Designing a nanobody against RNA-dependent RNA polymerase

The target is RNA-dependent RNA polymerase: MFIEGGKKYLDVIVDCIREELDSANKNIPVFVQHFLRPSDTGRVPFISVILDRIDRNSTTIGRALQLANIYYLITLVEKYKEETLFTDLPTIEDALMKVQGRLPQETESASIISIEVAYEEIGNLVLQASQISFVVEATLEYFY

The starting nanobody is: EVQLVESGGGLVQAGGSLRLSCVASGINPSLFFMAWYRQPPGNERDWVATILAEFTFYADSVKGRFTVSRDNAKNTLYLQMNSLEPEDTATYYCWDPLSDIWGQGTLVTVSS

Computed backbone of the complex, before any changes:
């Protein structure tokens, strides 16, 4: 399984998110390839960034080069409050809009595909999860 | 307060399957955000799987072999474990990360 390029782009994505949060004076923890740990219990809001999968396109640009789509999931978990609803999600979106400019030259594009939102009442608490599907398209060197 | 009780552990041969259950009870139980952890003998607890709303996530070591699911009508979280390996031997815990409530655990032993 070849995921080395996907991990490199993951670092750029995380850096953009952390920098944009810092610039907005938002102290929201970002977990990479993980969710809350026991040491972090009860912490809301938080962001999880996960490299989900790598799809290789069958189209070959050359014998050794192959176009790939690398899928990332960025999940914001927060308490639902009408007055603050979606105030943090735009900060994450703004960060992701800056990712392409910081990626290596082999990348063709980086974009948000979709945002899915789910929520549930838990007693007097309402929690919301917003999941952004983000794709980096890159030309990767294919080795036999 | 919420209580979590795991069950379904036992002894199984390598290549076998087990389904673990975690029943949530008490005041306002919820399965919206739940996780499975495991503790191999003599080691720390390791993350196995998470369910958050309809989204599911897995540690690399179990991806493709384990499936987390839930039945909200029964307040029960499930972990379907297929293609079990001796390295999967551990006590399995369900965890509610937001309230910091753990179950007592259920032992899974995978023999070669």
């Amino acid at each position: 399984m070849f995921i080395e390029g996907g991990k490199k782009y993951l670092d750029v994505i995380v850096d953009c998110i952390r920098e944009e949060l810092d610039s907005a004076n938002k102290n929201i923890p970002v977990f990479v390839q993980h969710f809350l740990r026991p040491s972090d219990t009860g912490r809301v809001p938080f962001i999880s960034v996960i490299l989900d999968r790598i799809d290789r396109n069958s189209t070959t640009i050359g014998r050794a080069l192959q176009l790939a789509n690398i899928y990332y999931l960025i999940t914001l978990v927060e308490k639902y409050k009408e007055e603050t609803l979606f105030t943090d999600l735009p900060t994450i979106e703004d960060a992701l809009m800056k990712v392409q400019g910081r990626l290596p030259q082999e990348t063709e594009s980086a974009s948000i595909i979709s945002i899915e939102v789910a929520y549930e009442e838990i007693g007097n608490l309402v929690l919301q999860a917003s999941q952004i599907s983000f794709v980096v398209e890159a030309t990767l060197e294919y080795f036999y | 307060e919420v209580q979590l009780v795991e069950s379904g552990g036992g002894l199984v041969q390598a290549g076998g399957s087990l389904r673990l259950s975690c029943v949530a009870s008490g005041i306002n139980p919820s399965l919206f955000f739940m996780a499975w952890y495991r503790q191999p003998p003599g080691n720390e607890r390791d993350w196995v799987a998470t369910i958050l709303a309809e989204f599911t996530f897995y540690a690399d070591s179990v991806k493709g072999r384990f499936t987390v699911s839930r039945d909200n009508a029964k307040n029960t979280l499930y972990l379907q474990m297929n293609s079990l390996e001796p390295e999967d031997t551990a006590t399995y815990y369900c965890w509610d990360p937001l309230s910091d409530i753990w179950g007592q655990g259920t032992l899974v032993t995978v023999s070669s």

All structures here are computed, so read every effect on binding as a prediction rather than a measurement.

What happens when the starting nanobody takes S30R/F55V?

Prediction: A large loss. In the parent sequence, binder Ser30 in CDR1 hydrogen-bonds to target Glu120, and binder Phe55 in CDR2 lies against target Glu116 and Gln131. Arginine may be too long and valine too short, but the variant cannot be placed reliably. Neither mutation is kept.

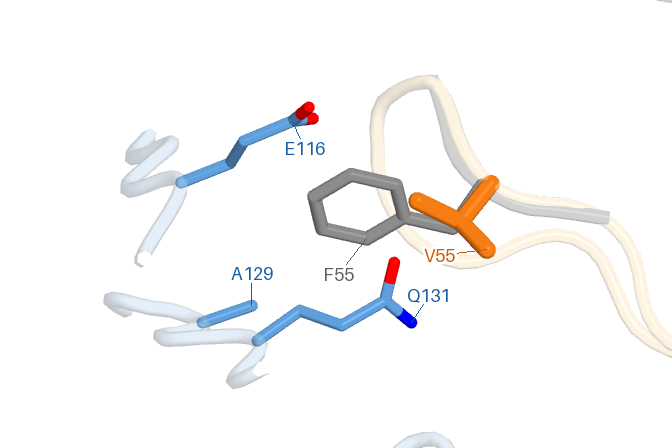
F55V on the parent's pose near target Glu116, Ala129 and Gln131, with the old side chain gray, the new one orange and the target blue. Throughout, dashed lines are the polar contacts of just the one model drawn; the text counts only contacts that most of the models share.

How does F32I/F57T/P97Y fare?

Prediction: Modelled affinity falls sharply, and the parent sequence stays. Binder Phe32 and Phe57 normally cover hydrophobic target residues, including Ile122 and Phe35 respectively, while binder Pro97 in CDR3 rests on target Leu36. Removing both phenyl rings and enlarging the proline may spoil that fit, though the new contacts are uncertain.

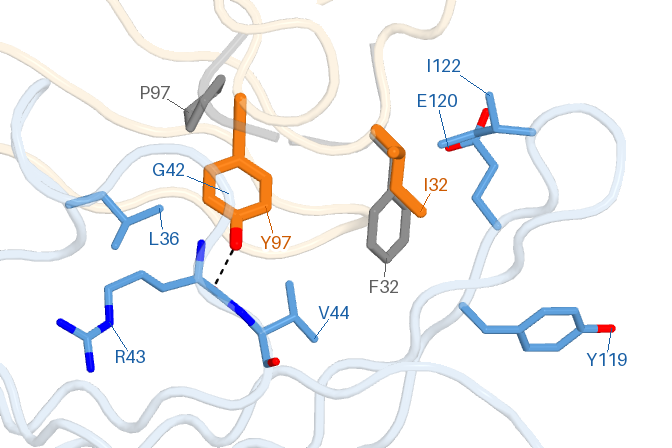
P97Y and F32I with target Leu36, Gly42, Tyr119 and Ile122.

What does P29G/F57Y do?

Prediction: The pair is expected to enhance affinity. Binder Tyr57 keeps the ring contact with target Phe35, trades target Ile50 for Leu73, and adds hydrogen bonds to target Thr75 and Gln131. Its hydroxyl plausibly suits this partly polar patch. Binder position 29 has no lasting contact before or after, although glycine could help by changing loop flexibility. Both mutations enter the parent sequence.

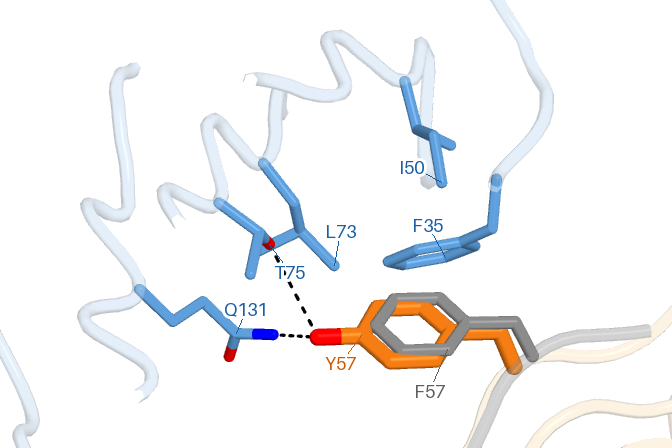
F57Y among target Phe35, Ile50, Leu73, Thr75 and Gln131.

How does this parent sequence respond to T50V/L52M/P97S?

Prediction: The set is expected to reduce affinity greatly and is dropped. Binder Thr50 had grazed target Phe35, and binder Leu52 had fitted against target Val77 and Ala129. Flexible methionine or the loss of rigid proline might loosen the fit, but no dependable pose emerges to show it.

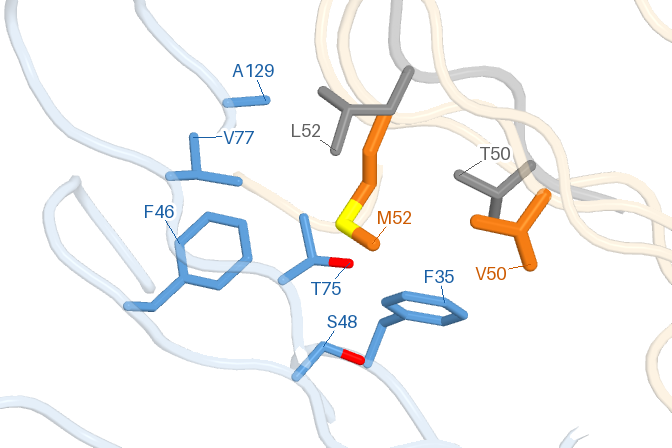
L52M and T50V near target Phe35, Val77 and Ala129.

What follows from N28D/W95Y?

Prediction: Computed affinity falls, so neither mutation is kept. Binder Trp95 spans target Leu36, Arg37 and Pro38, whereas tyrosine reaches only Pro38, suggesting that this loop suits the broader ring. Binder position 28 stays in light contact near target Gly123.

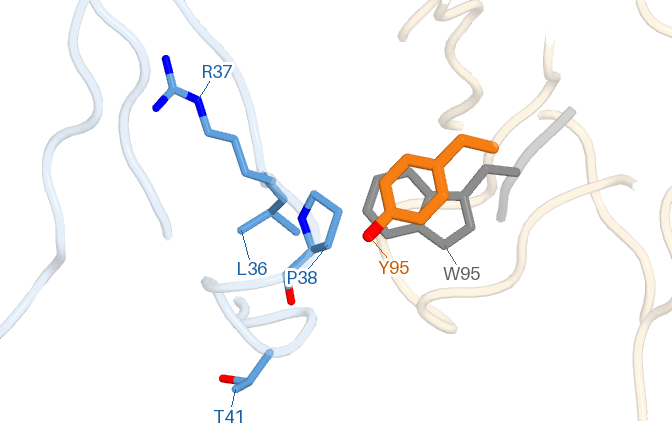
W95Y beside target Leu36, Arg37 and Pro38.

What if the pair is N28D/F33L?

Prediction: It is expected to be tolerated, with little change, and the parent sequence stays. Binder Leu33 keeps the phenylalanine's contact with target Phe46 but gives up target Leu36. Since N28D appears here too, W95Y looks the likelier cause of the previous round's loss.

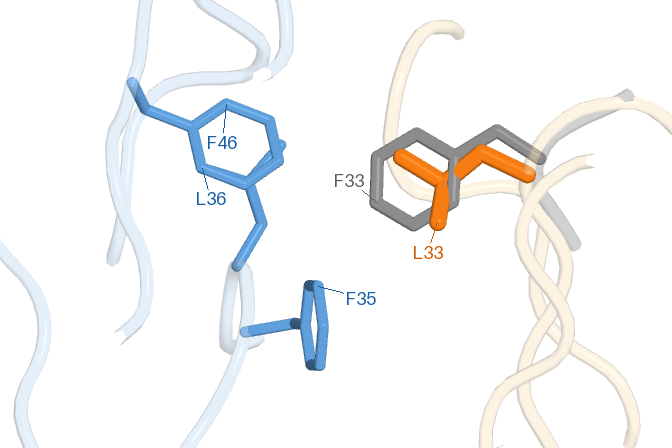
F33L beside target Phe35, Leu36 and Phe46.

Where does T50K/P97G lead?

Prediction: The variant is far inferior by the score and is discarded. Binder Lys50 leans on target Phe35, but binder Gly97 loses proline's contact with target Leu36 and its backbone hydrogen bond to target Gly42. A floppier CDR3 or a charge beside a hydrophobic patch could be responsible.

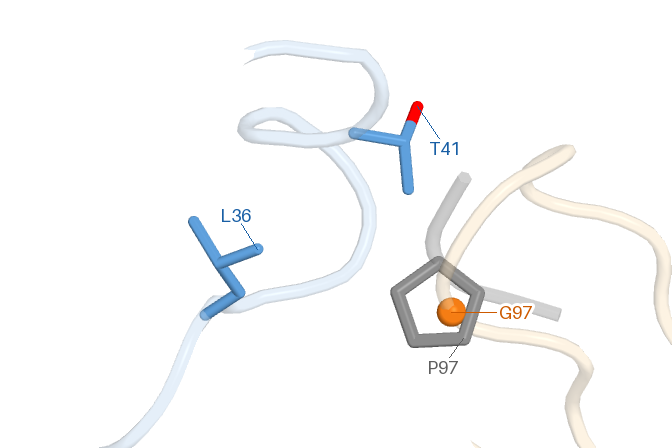
P97G near target Leu36 and Thr41.

What is the effect of F55L/Y57T?

Prediction: A large loss in modelled affinity leaves the parent sequence in place. Binder Phe55 had covered target Glu116, Ala118, Ala129 and Gln131. Leucine lacks its flat face, and threonine is probably too short to reproduce the hydrogen bonds of binder Tyr57. The variant's position is unresolved.

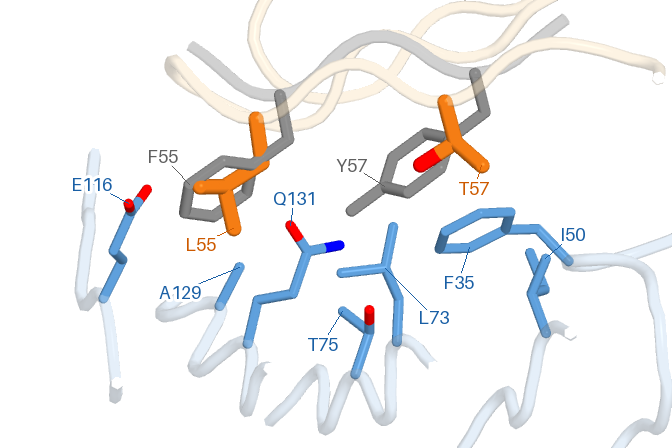
F55L and Y57T with target Phe35, Thr75, Glu116 and Gln131.

How does Y57I/P97S/L98Y compare?

Prediction: It is expected to be very damaging and is set aside. Isoleucine cannot make tyrosine's hydrogen bonds to target Thr75 and Gln131, and serine removes the ring that met target Leu36. Binder Leu98 only skimmed the target, and without a trustworthy pose the role of its replacement is unknown.

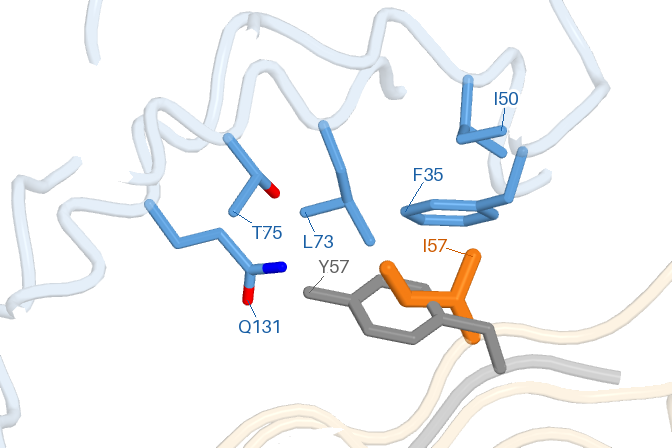
Y57I among target Phe35, Thr75 and Gln131.

What comes of S30N/F33L/F55S?

Prediction: Modelled affinity falls, and the parent sequence stands. Binder Asn30 lacks serine's hydrogen bond to target Glu120, binder Leu33 shifts to target Phe35, and binder Ser55 merely brushes target Leu73 and Gln131. New contacts, including a backbone hydrogen bond from binder Phe32 to target Glu120, apparently do not compensate.

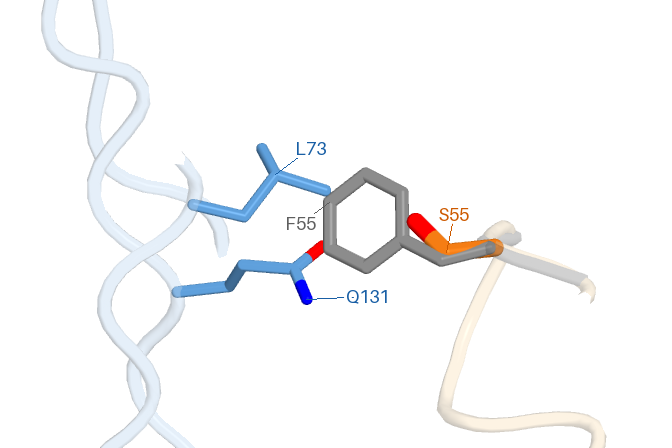
F55S near target Leu73 and Gln131, with the old binder laid onto the new pose.

What does F55L/W95R bring?

Prediction: The pair is expected to reduce affinity sharply and is not kept. The nanobody sits differently: its Arg95 forms a salt bridge with target Glu120, and its Leu55 moves to target Thr41, Gly42 and Phe46. The salt bridge seems a poor exchange for the original aromatic contacts.

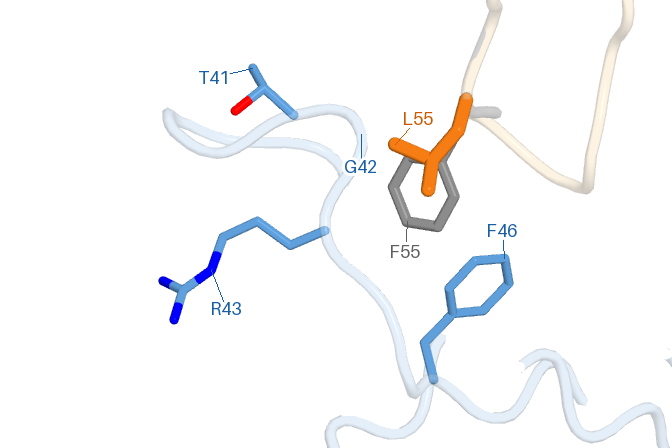
F55L near target Thr41, Gly42 and Phe46, with the old binder laid onto the new pose.

How does the design take F32Y/A53Y?

Prediction: It is far inferior by the score, so the parent sequence stays. Binder Phe32 had nestled against target Tyr119, Glu120, Ile122 and Leu127, with binder Ala53 just reaching target Ala118. A buried hydroxyl or crowding by the added ring may be at fault, but the modelled complex is too uncertain to tell.

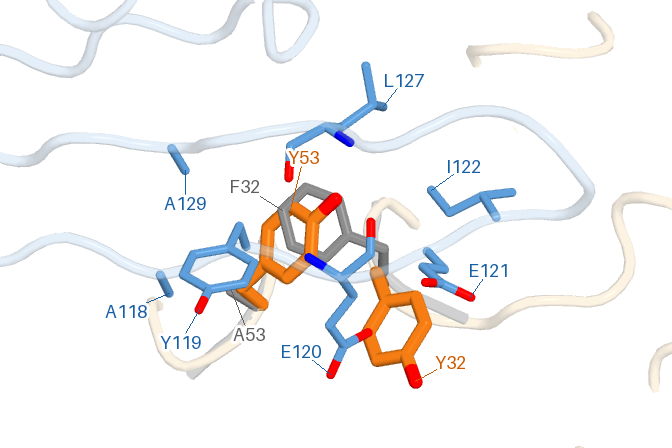
F32Y and A53Y on the parent's pose, near target Ala118, Glu120, Ile122 and Leu127.

What about F55I/P97Y?

Prediction: Computed affinity falls steeply, and both mutations are dropped. No credible pose results. Branched isoleucine may cover the target strands at Glu116 and Gln131 poorly, while tyrosine may disturb the close backbone pairing of binder Pro97 with target Gly42.

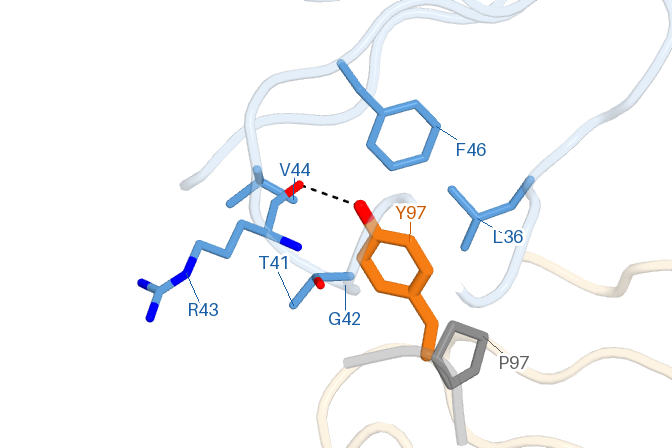
P97Y beside target Leu36, Gly42 and Phe46.

What results from F33L/E54I/S99R?

Prediction: A gain in modelled affinity. Binder Ile54 settles onto target Ala118, which glutamate only grazed, and removes a negative charge that lay near target Glu116 in the starting design. Binder Leu33 keeps target Phe46, and binder Arg99 makes only a glancing contact with target Ile122. Elsewhere, binder Asn28 and Ser30 gain backbone hydrogen bonds to target Gly123 and Glu121 respectively. E54I offers an appealing explanation, but no variant isolates it. All three mutations join the parent sequence.

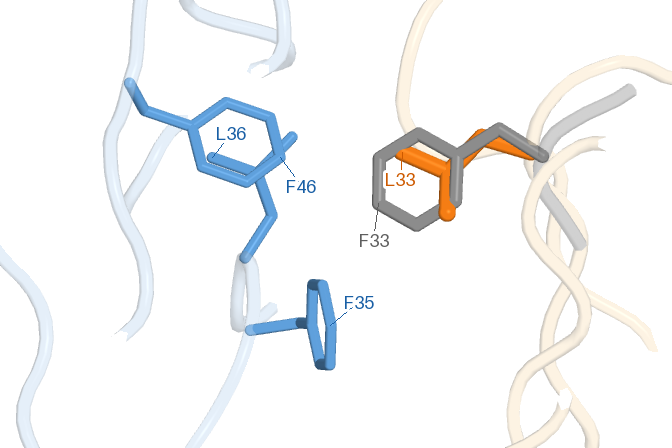
F33L with target Phe35, Leu36 and Phe46.

How does this parent sequence respond to Y57V/L98I?

Prediction: The pair is expected to be very damaging and is discarded. Binder Val57 still meets target Phe35 and Ile50 but loses the hydrogen bonds to target Thr75 and Gln131, while binder Ile98 sits more loosely on target Gly42. Hydrophobic contact alone seems insufficient at position 57.

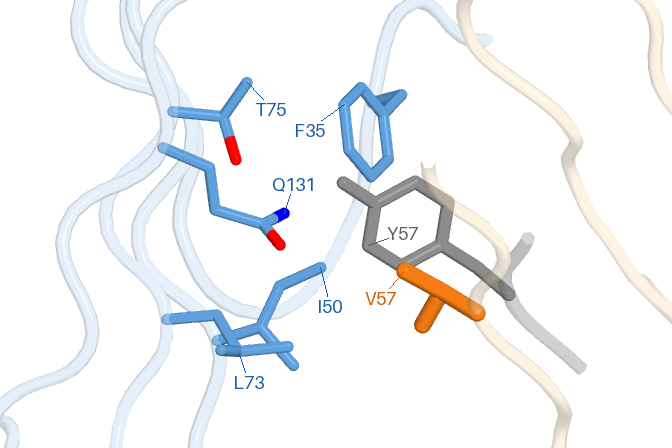
Y57V among target Phe35, Ile50, Thr75 and Gln131.

What does L33Q/I54L change?

Prediction: Modelled affinity falls greatly, and the parent sequence stays. Binder Leu54 still contacts target Ala118, but binder Gln33 only skims target Phe35, Leu36 and Phe46, an oily patch that probably disfavors an amide. Binder Phe32 and Tyr37 also lose contact with target Ala129 and Pro38 respectively.

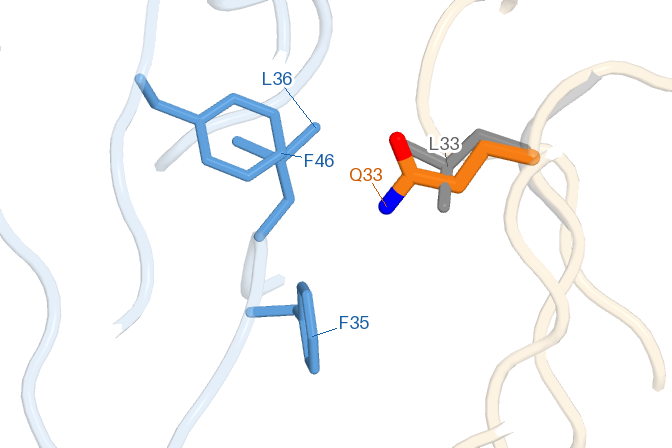
L33Q beside target Phe35, Leu36 and Phe46.

How does S30Q/F32L/Y57F fare?

Prediction: A large loss, and the set is dropped. Binder Ser30 had hydrogen-bonded to target Glu120 and Glu121, and binder Phe32 had reached from target Glu120 across to Ala129. Longer glutamine and smaller leucine may upset that fit, while phenylalanine lacks the hydroxyl of binder Tyr57. The variant's own contacts cannot be assigned reliably.

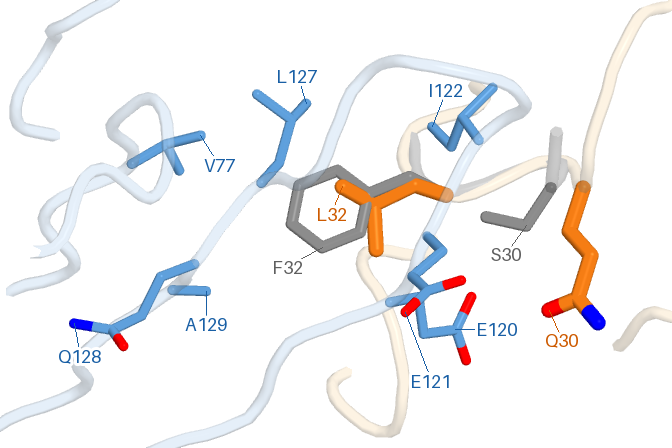
F32L and S30Q with target Glu120, Glu121, Ile122 and Leu127.

What happens with F55G/Y57Q?

Prediction: The variant is far inferior by the score and is not kept. It removes both CDR2 rings beside target Gln131. Glycine has no side chain, and flexible glutamine probably cannot replace tyrosine against target Phe35 and Ile50, although no convincing pose confirms this.

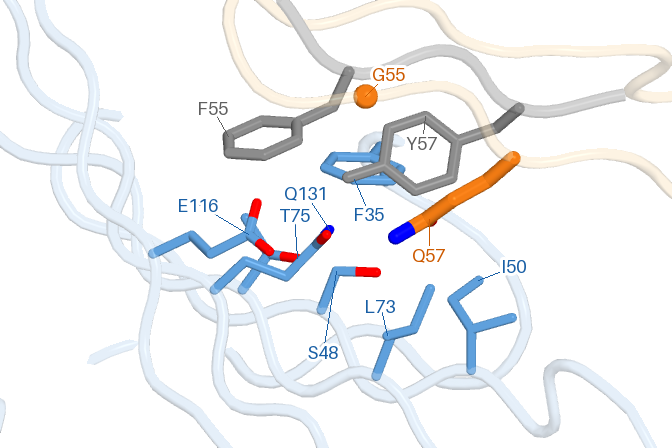
Y57Q and F55G with target Phe35, Thr75, Glu116 and Gln131.

The best design carries P29G/F33L/E54I/F57Y/S99R. It is far superior to the start by the score, and its interface is predicted with moderate confidence.

Its sequence is: EVQLVESGGGLVQAGGSLRLSCVASGINGSLFLMAWYRQPPGNERDWVATILAIFTYYADSVKGRFTVSRDNAKNTLYLQMNSLEPEDTATYYCWDPLRDIWGQGTLVTVSS

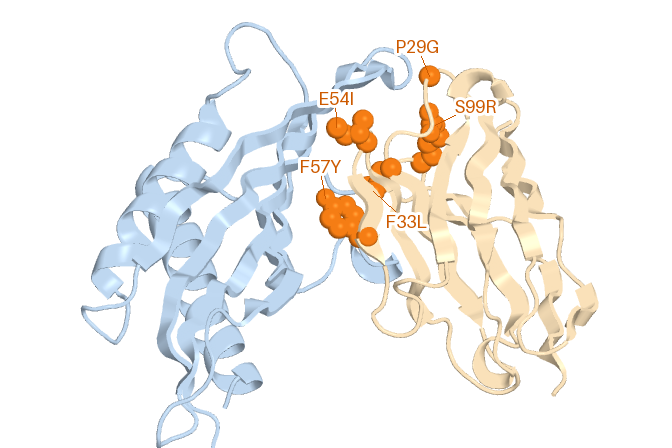
The final complex, with the target pale blue, the binder pale orange and side chains that differ from the start as orange spheres.

Against this target's strands, the predictions favor hydrophobic cover with well-placed hydrogen bonds. In CDR2, that means binder Tyr57, with its ring on target Phe35 and its hydroxyl near target Thr75 and Gln131. It also means an aromatic ring at binder 55, leucine at 52 against target Val77, and isoleucine at 54 over target Ala118. In CDR1, they favor small, polar Ser30 beside target Glu120 and Phe32 against target Ile122 and Leu127. Binder Arg70, in the framework, adds a salt bridge to target Glu120.

Along the target stretch from Phe35 to Phe46, the predictions favor binder Trp95, rigid Pro97, and leucine or phenylalanine at 33. They disfavor variants that shrink the rings at binder 32, 55, 57 or 95, replace Pro97, lengthen Ser30 or make position 33 polar. Because the mutations always came in groups, each single-position preference remains an inference.